Designing a nanobody against archaeal Rpo11

How can a binder grip a surface where an exposed aromatic ring lies among acidic and basic side chains? Covering the ring shields it from water, but nearby charges need either water or suitable partners. This is the problem posed by a site on Rpo11, a subunit of archaeal DNA-directed RNA polymerase. Every structure and binding outcome here is computed rather than measured.

Target sequence: MKLEFLKDEKNHLEAIMHGEDHSFPNALREKLSAAKGVEFVAVTREHPTAADPKLVLKTKGKDARAVLADAIKELQKDARTFASSMKRHV

Starting nanobody: QVQLVESGGGLVQTGDSLRLSCAASGRSLSAYVVGWFRQAPGKERELVAAINRDGDFTYYADFAKGRFTISRDNAKNMLYLRMSSLKPEDTAVYYCAASKRKGITTDESDWDYWGQGTQVTVSS

Structure prediction before any mutation:
């Protein structure tokens, strides 16, 4: 995944998410919508199947870059936890 | 847990104004991100306007800016949408909704409680 920032302000990010996984943008939106300091989060697409999704994130009282980074770290942690549980016999 | 009932829809003419109301019961609206969605025939629900939990941030979709005003009365446990300069393209079922999330999100799957909807029809 590669982020192309269209707007990168302390409390307002807009970025195109270039990547291979359709599910990552939705998971990121869900994490961000529950995070402290988030006022607004959306993932939009100009075309449902052809356009890379755009993330819009607005925050208050917290740096938007930091909020985004923490959400990505939590998704990575969740993925590692899931992978570990998949290695068990049952 | 919170129950939502919309009212105020109807048939109006292009250029008219209309105020939608949403009465909440069971829980205070101040515990939620609250907002209005609309769904035109054959289209997905789309967020029209919303107020965050703290009440200090509001969102408006591009089509609503300058024409629609969302407001919340916590004492009466009511949410409102004042719509002015109505156009035929505003014809839709309008839904009151509430979310347990911290921030406003435009994806309907992130919203937990929904009213039954009220029809707004704008004739040319």

Each trial mutates the working design, the best nanobody so far, and is compared with it.

Problem 1. What follows from changing tyrosine 59 to asparagine, isoleucine 104 to methionine, threonine 106 to valine and serine 109 to histidine?

Solution. Predicted binding is greatly reduced. Originally, Tyr59 in the CDR2 loop and Ile104 and Thr106 in CDR3 all rest against target Phe40, while Ser109 grazes target Arg29. The variant has no reliable pose, so disturbed packing around the ring is only a plausible cause.

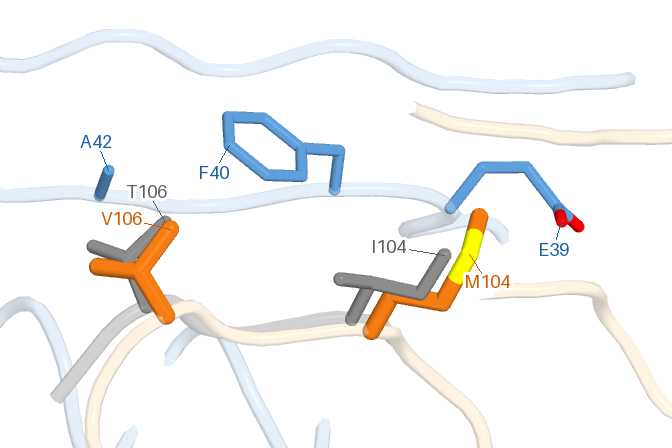
Isoleucine 104 to methionine and threonine 106 to valine, with old side chains gray, new ones orange, and target Glu39, Phe40 and Ala42 blue. These views use one predicted model apiece and draw its polar contacts as dashes; the text goes by what most predictions agree on, which may be fewer bonds.

Problem 2. How does the nanobody fare with phenylalanine 57 to arginine, tyrosine 59 to alanine, arginine 101 to histidine and isoleucine 104 to methionine?

Solution. It ranks far lower and cannot be placed confidently. The mutations remove both CDR2 rings that meet target Phe40, along with the arginine that hydrogen-bonds to target Glu30 and Ser33. Any of the changes could contribute.

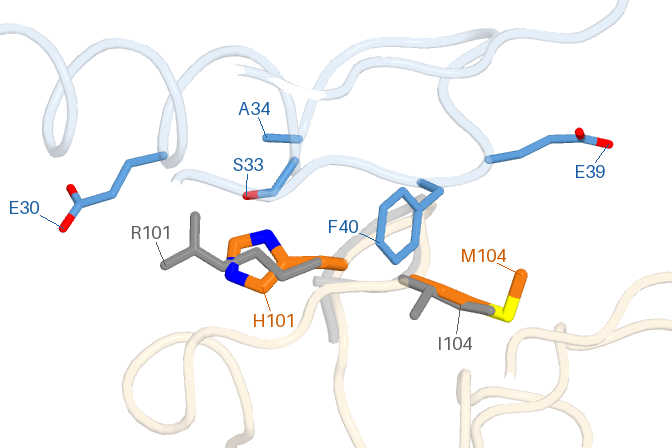
Isoleucine 104 to methionine and arginine 101 to histidine, overlaid on the earlier pose, with target Glu30, Ser33, Glu39 and Phe40.

Problem 3. What does serine 109 to aspartate do alone?

Solution. The calculation disfavors it. An acid might be expected to pair with nearby target Arg29, but Asp109 finds no lasting partner. Elsewhere, binder Phe57 loses contact with target Lys58, and binder Lys102 with target Ala35.

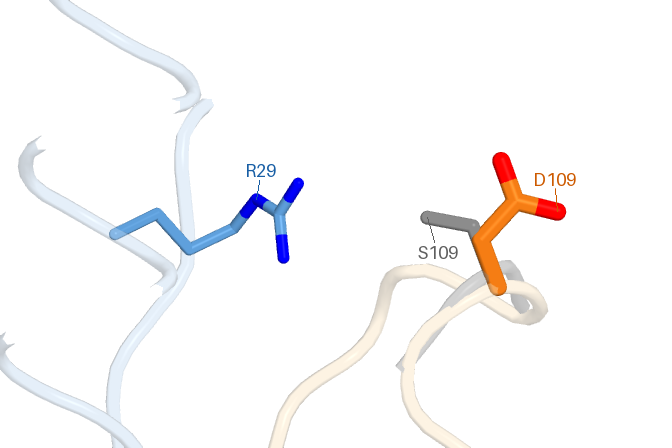
Serine 109 to aspartate, with target Arg29.

Problem 4. What about aspartate 107 to serine, in CDR3?

Solution. Predicted binding is essentially unchanged, and the mutation is not kept. Serine still lies against target Arg29 but loses the aspartate's salt bridge. That bridge apparently adds little, as is common for charge pairs exposed to water.

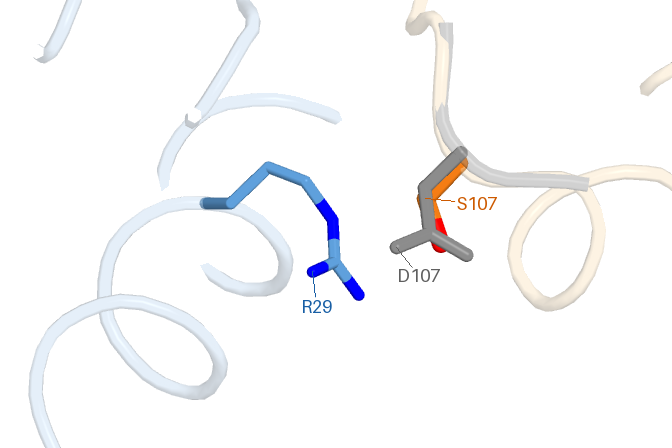
Aspartate 107 to serine, with target Arg29.

Problem 5. How do leucine 29 to isoleucine, lysine 100 to proline and aspartate 107 to phenylalanine fare together?

Solution. The variant ranks lower, with an uncertain pose. Of the original residues, only Asp107 steadily touches the target. Its salt bridge seems dispensable, so the bulky ring or a proline-induced change in CDR3 shape may matter more.

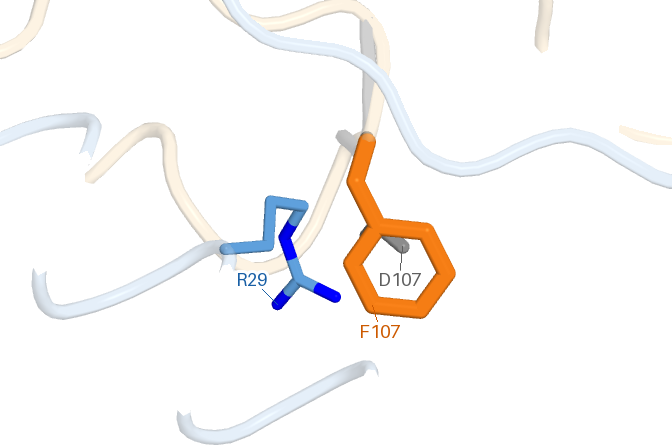
Aspartate 107 to phenylalanine, with target Arg29.

Problem 6. What is the effect of aspartate 110 to serine?

Solution. This variant is predicted to bind worse. Asp110 in CDR3 forms a salt bridge with target Arg29, despite lying near the like charge of target Glu30. No dependable pose emerges with serine, suggesting that this aspartate matters more than Asp107.

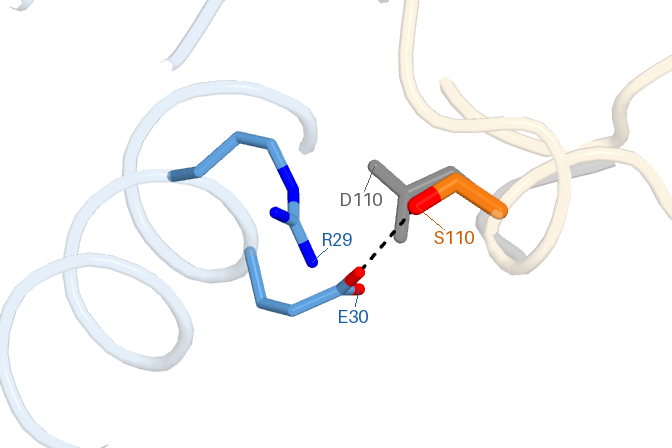
Aspartate 110 to serine, with target Arg29 and Glu30.

Problem 7. What happens with phenylalanine 57 to tyrosine, threonine 106 to isoleucine and aspartate 110 to glycine?

Solution. The calculation strongly disfavors the set and leaves its placement unresolved. Glycine cannot bridge to target Arg29. The other mutations add a hydroxyl to a ring lying against target Glu39, Phe40 and Lys58, and bulk beside target Ala42, possibly compounding the loss.

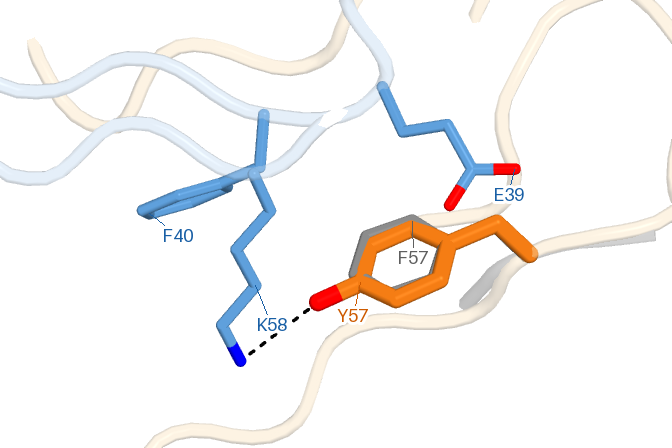
Phenylalanine 57 to tyrosine, with target Glu39, Phe40 and Lys58.

Problem 8. How does threonine 106 to tryptophan compare?

Solution. It ranks far lower. The compact threonine sits against target Phe40 and Ala42, whereas tryptophan yields no trustworthy pose. Its double ring is probably too large for that space.

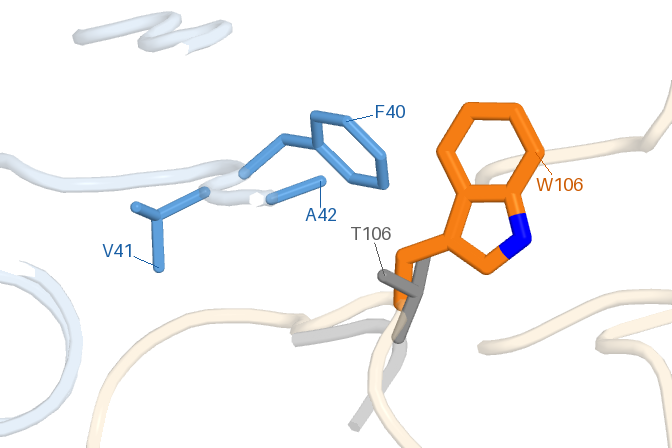
Threonine 106 to tryptophan, with target Phe40, Val41 and Ala42.

Problem 9. What results from aspartate 56 to serine, aspartate 107 to tyrosine and serine 109 to aspartate?

Solution. Predicted binding is reduced. Position 56 in CDR2 loses its salt bridge to target Lys60, and Tyr107 touches target Arg29 without pairing charges. Binder Lys102 also leaves target Ala34 and Ala35. Asp109, already disfavored alone, could account for the decline.

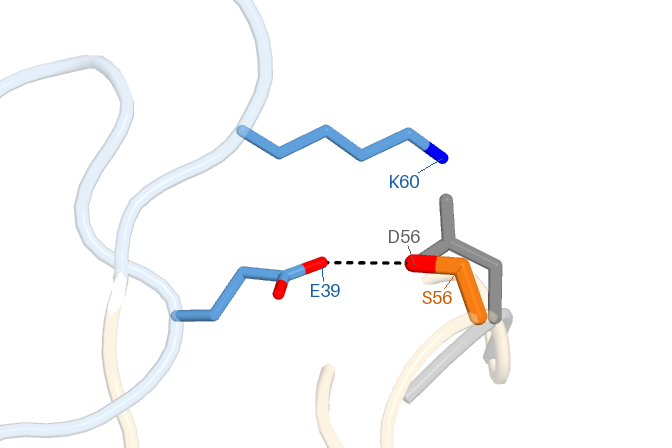
Aspartate 56 to serine, with target Glu39 and Lys60.

Problem 10. What does isoleucine 104 to methionine do by itself?

Solution. It is disfavored by the calculation, and the pose becomes uncertain. Ile104 leans on target Phe40 while its backbone hydrogen-bonds to that of target Glu39 and Val41. Flexible methionine may support this strand-like pairing less well.

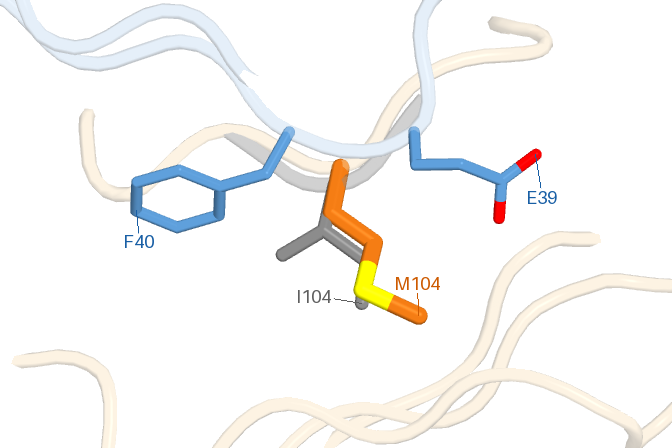
Isoleucine 104 to methionine, with target Glu39 and Phe40.

Problem 11. What follows from asparagine 52 to arginine, arginine 101 to serine, lysine 102 to tyrosine and glycine 103 to lysine?

Solution. The nanobody is predicted to bind much worse. Asn52 only brushes target Glu39, but binder residues 101 to 103 all hydrogen-bond to Ser33 on a target helix. The new side chains may spoil that close approach, though there is no reliable pose to confirm it.

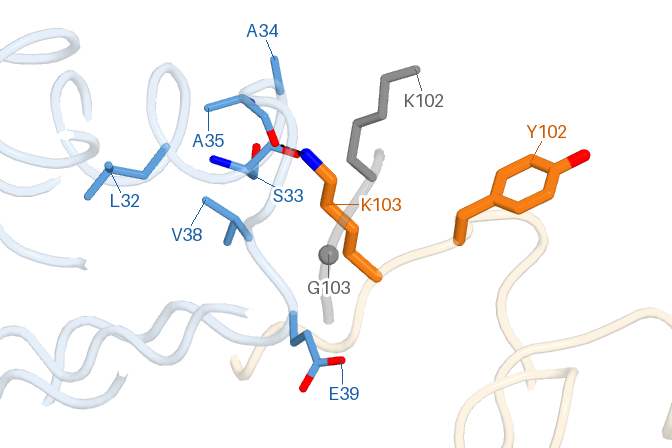
Glycine 103 to lysine and lysine 102 to tyrosine, with target Ser33, Ala34, Ala35 and Val38.

Problem 12. How about tyrosine 59 to histidine, isoleucine 104 to proline, threonine 105 to proline and aspartate 110 to serine?

Solution. Predicted binding is sharply reduced, with no settled pose. Proline lacks a backbone amide hydrogen, so at 104 it probably disrupts pairing with the target strand. The set also includes Ser110, disfavored alone.

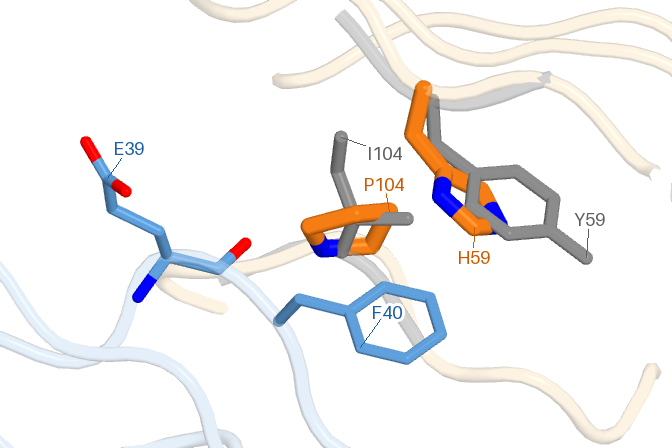
Isoleucine 104 to proline and tyrosine 59 to histidine, overlaid on the earlier pose, with target Glu39 and Phe40.

Problem 13. Where does a variant with asparagine 52 to serine, glycine 103 to proline, threonine 105 to serine and threonine 106 to alanine rank?

Solution. It ranks lower and cannot be positioned reliably. Asn52 and Thr105 only skim the target, whereas Gly103 bonds to the backbone of target Ser33 and Thr106 meets target Phe40 and Ala42. Alanine may cover that patch too thinly, but no mutation is isolated.

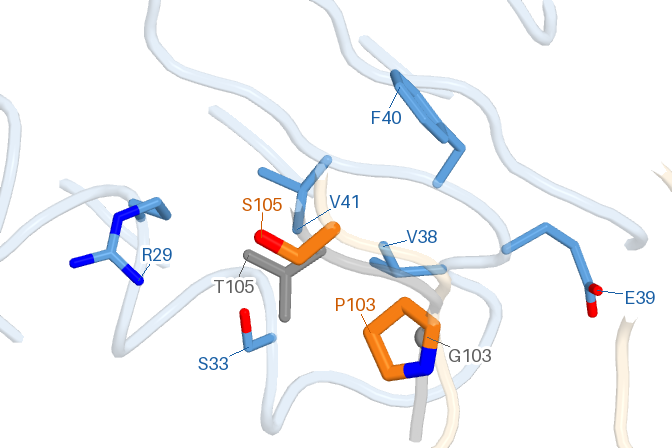
Glycine 103 to proline and threonine 105 to serine, with target Arg29, Ser33, Val38 and Val41.

Problem 14. What does the charge reversal lysine 102 to glutamate do?

Solution. Predicted binding is improved, and this becomes the working design. The contacts do not explain why: both residues make a backbone hydrogen bond with target Ser33 and touch target Ala34 and Ala35. A negative charge may better suit neighboring target Lys36.

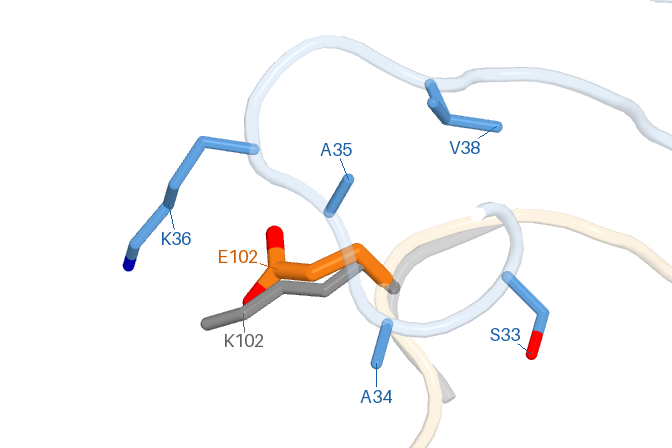
Lysine 102 to glutamate, with target Ser33, Ala34, Ala35 and Lys36.

Problem 15. What happens on adding tyrosine 59 to phenylalanine, glycine 103 to proline, isoleucine 104 to phenylalanine and threonine 106 to proline?

Solution. The calculation favors the set, and all four mutations are kept. In a shifted pose, Phe59 reaches target Thr44 and Val56 as well as Phe40. Pro103 trades glycine's hydrogen bond for packing against target Ser33, Val38 and Glu39. Phe104 still meets target Phe40 and keeps the backbone bond to Glu39, though not to Val41, while Pro106 covers target Phe40 and Ala42.

Elsewhere, binder Asn52 gains a hydrogen bond to target Glu39, and binder Asp54 replaces Asp56 as the partner of target Lys60. Binder Phe57 exchanges target Glu39 for His12, and binder Arg101 loses its link to target Glu30. A stiffer loop and broader nonpolar contact may explain the gain, but the credit belongs to the group.

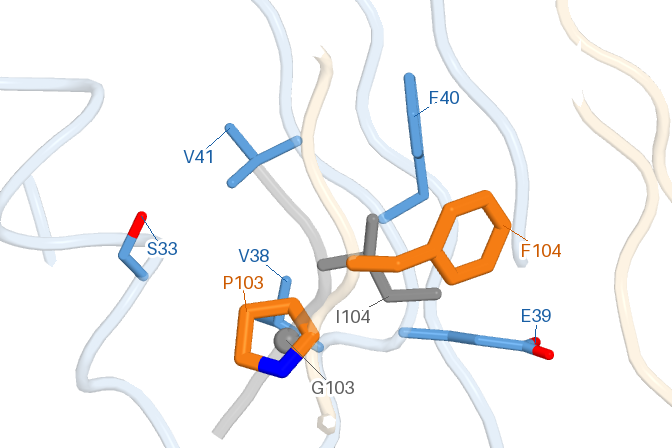
Isoleucine 104 to phenylalanine and glycine 103 to proline, with target Ser33, Val38, Glu39, Phe40 and Val41.

Problem 16. How do leucine 29 to isoleucine, valine 33 to alanine and aspartate 54 to serine fare?

Solution. The variant ranks higher and becomes the working design. Binder positions 29 and 33, in CDR1, make no steady target contact before or after. Ser54 gives up the bridge to target Lys60, while binder Asp56 gains one to target Lys58. That exchange or altered loop support may help, but the contacts leave the cause open.

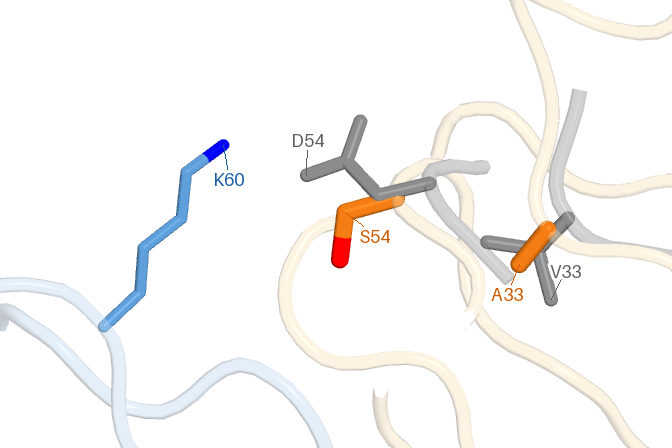
Aspartate 54 to serine and valine 33 to alanine, with target Lys60.

The design from trial 16 is the best overall, ranking far above the start with a confidently modelled interface.

Final nanobody: QVQLVESGGGLVQTGDSLRLSCAASGRSISAYAVGWFRQAPGKERELVAAINRSGDFTFYADFAKGRFTISRDNAKNMLYLRMSSLKPEDTAVYYCAASKREPFTPDESDWDYWGQGTQVTVSS

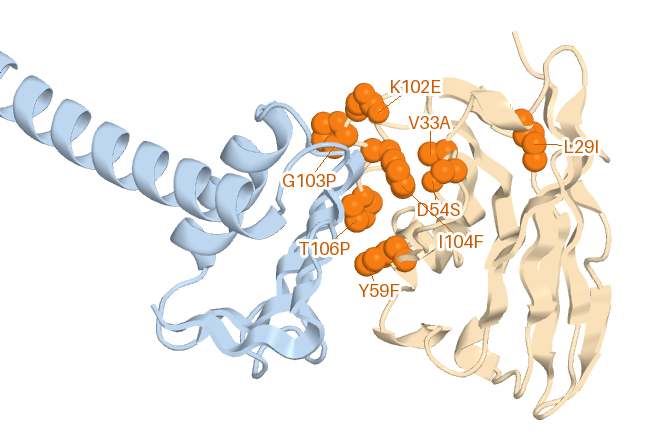
The whole final complex, with the target pale blue, the binder pale orange and side chains that differ from the start as orange spheres.

The predictions favor a binder that surrounds target Phe40 with nonpolar side chains: aromatic rings at 57, 59 and 104, and compact prolines at 103 and 106, with the backbone of 104 bonded to target Glu39. These choices are supported as a combination. Polar contacts complete the final model, joining binder Asn52 to target Glu39, binder Asp56 to target Lys58, and binder framework Asp62 to target Lys54 and the Glu46 backbone. Glutamate is favored over lysine at binder position 102, although it ends up near the like charge of target Glu39.

In the starting nanobody, the predictions argue against methionine at 104, tryptophan at 106, aspartate at 109 and serine at 110, although the final model no longer uses the bridge to target Arg29. Combinations that strip the rings from CDR2 also rank far lower. Overall, they favor a close, fairly rigid cover for the target's aromatic ring, with polar partners around it.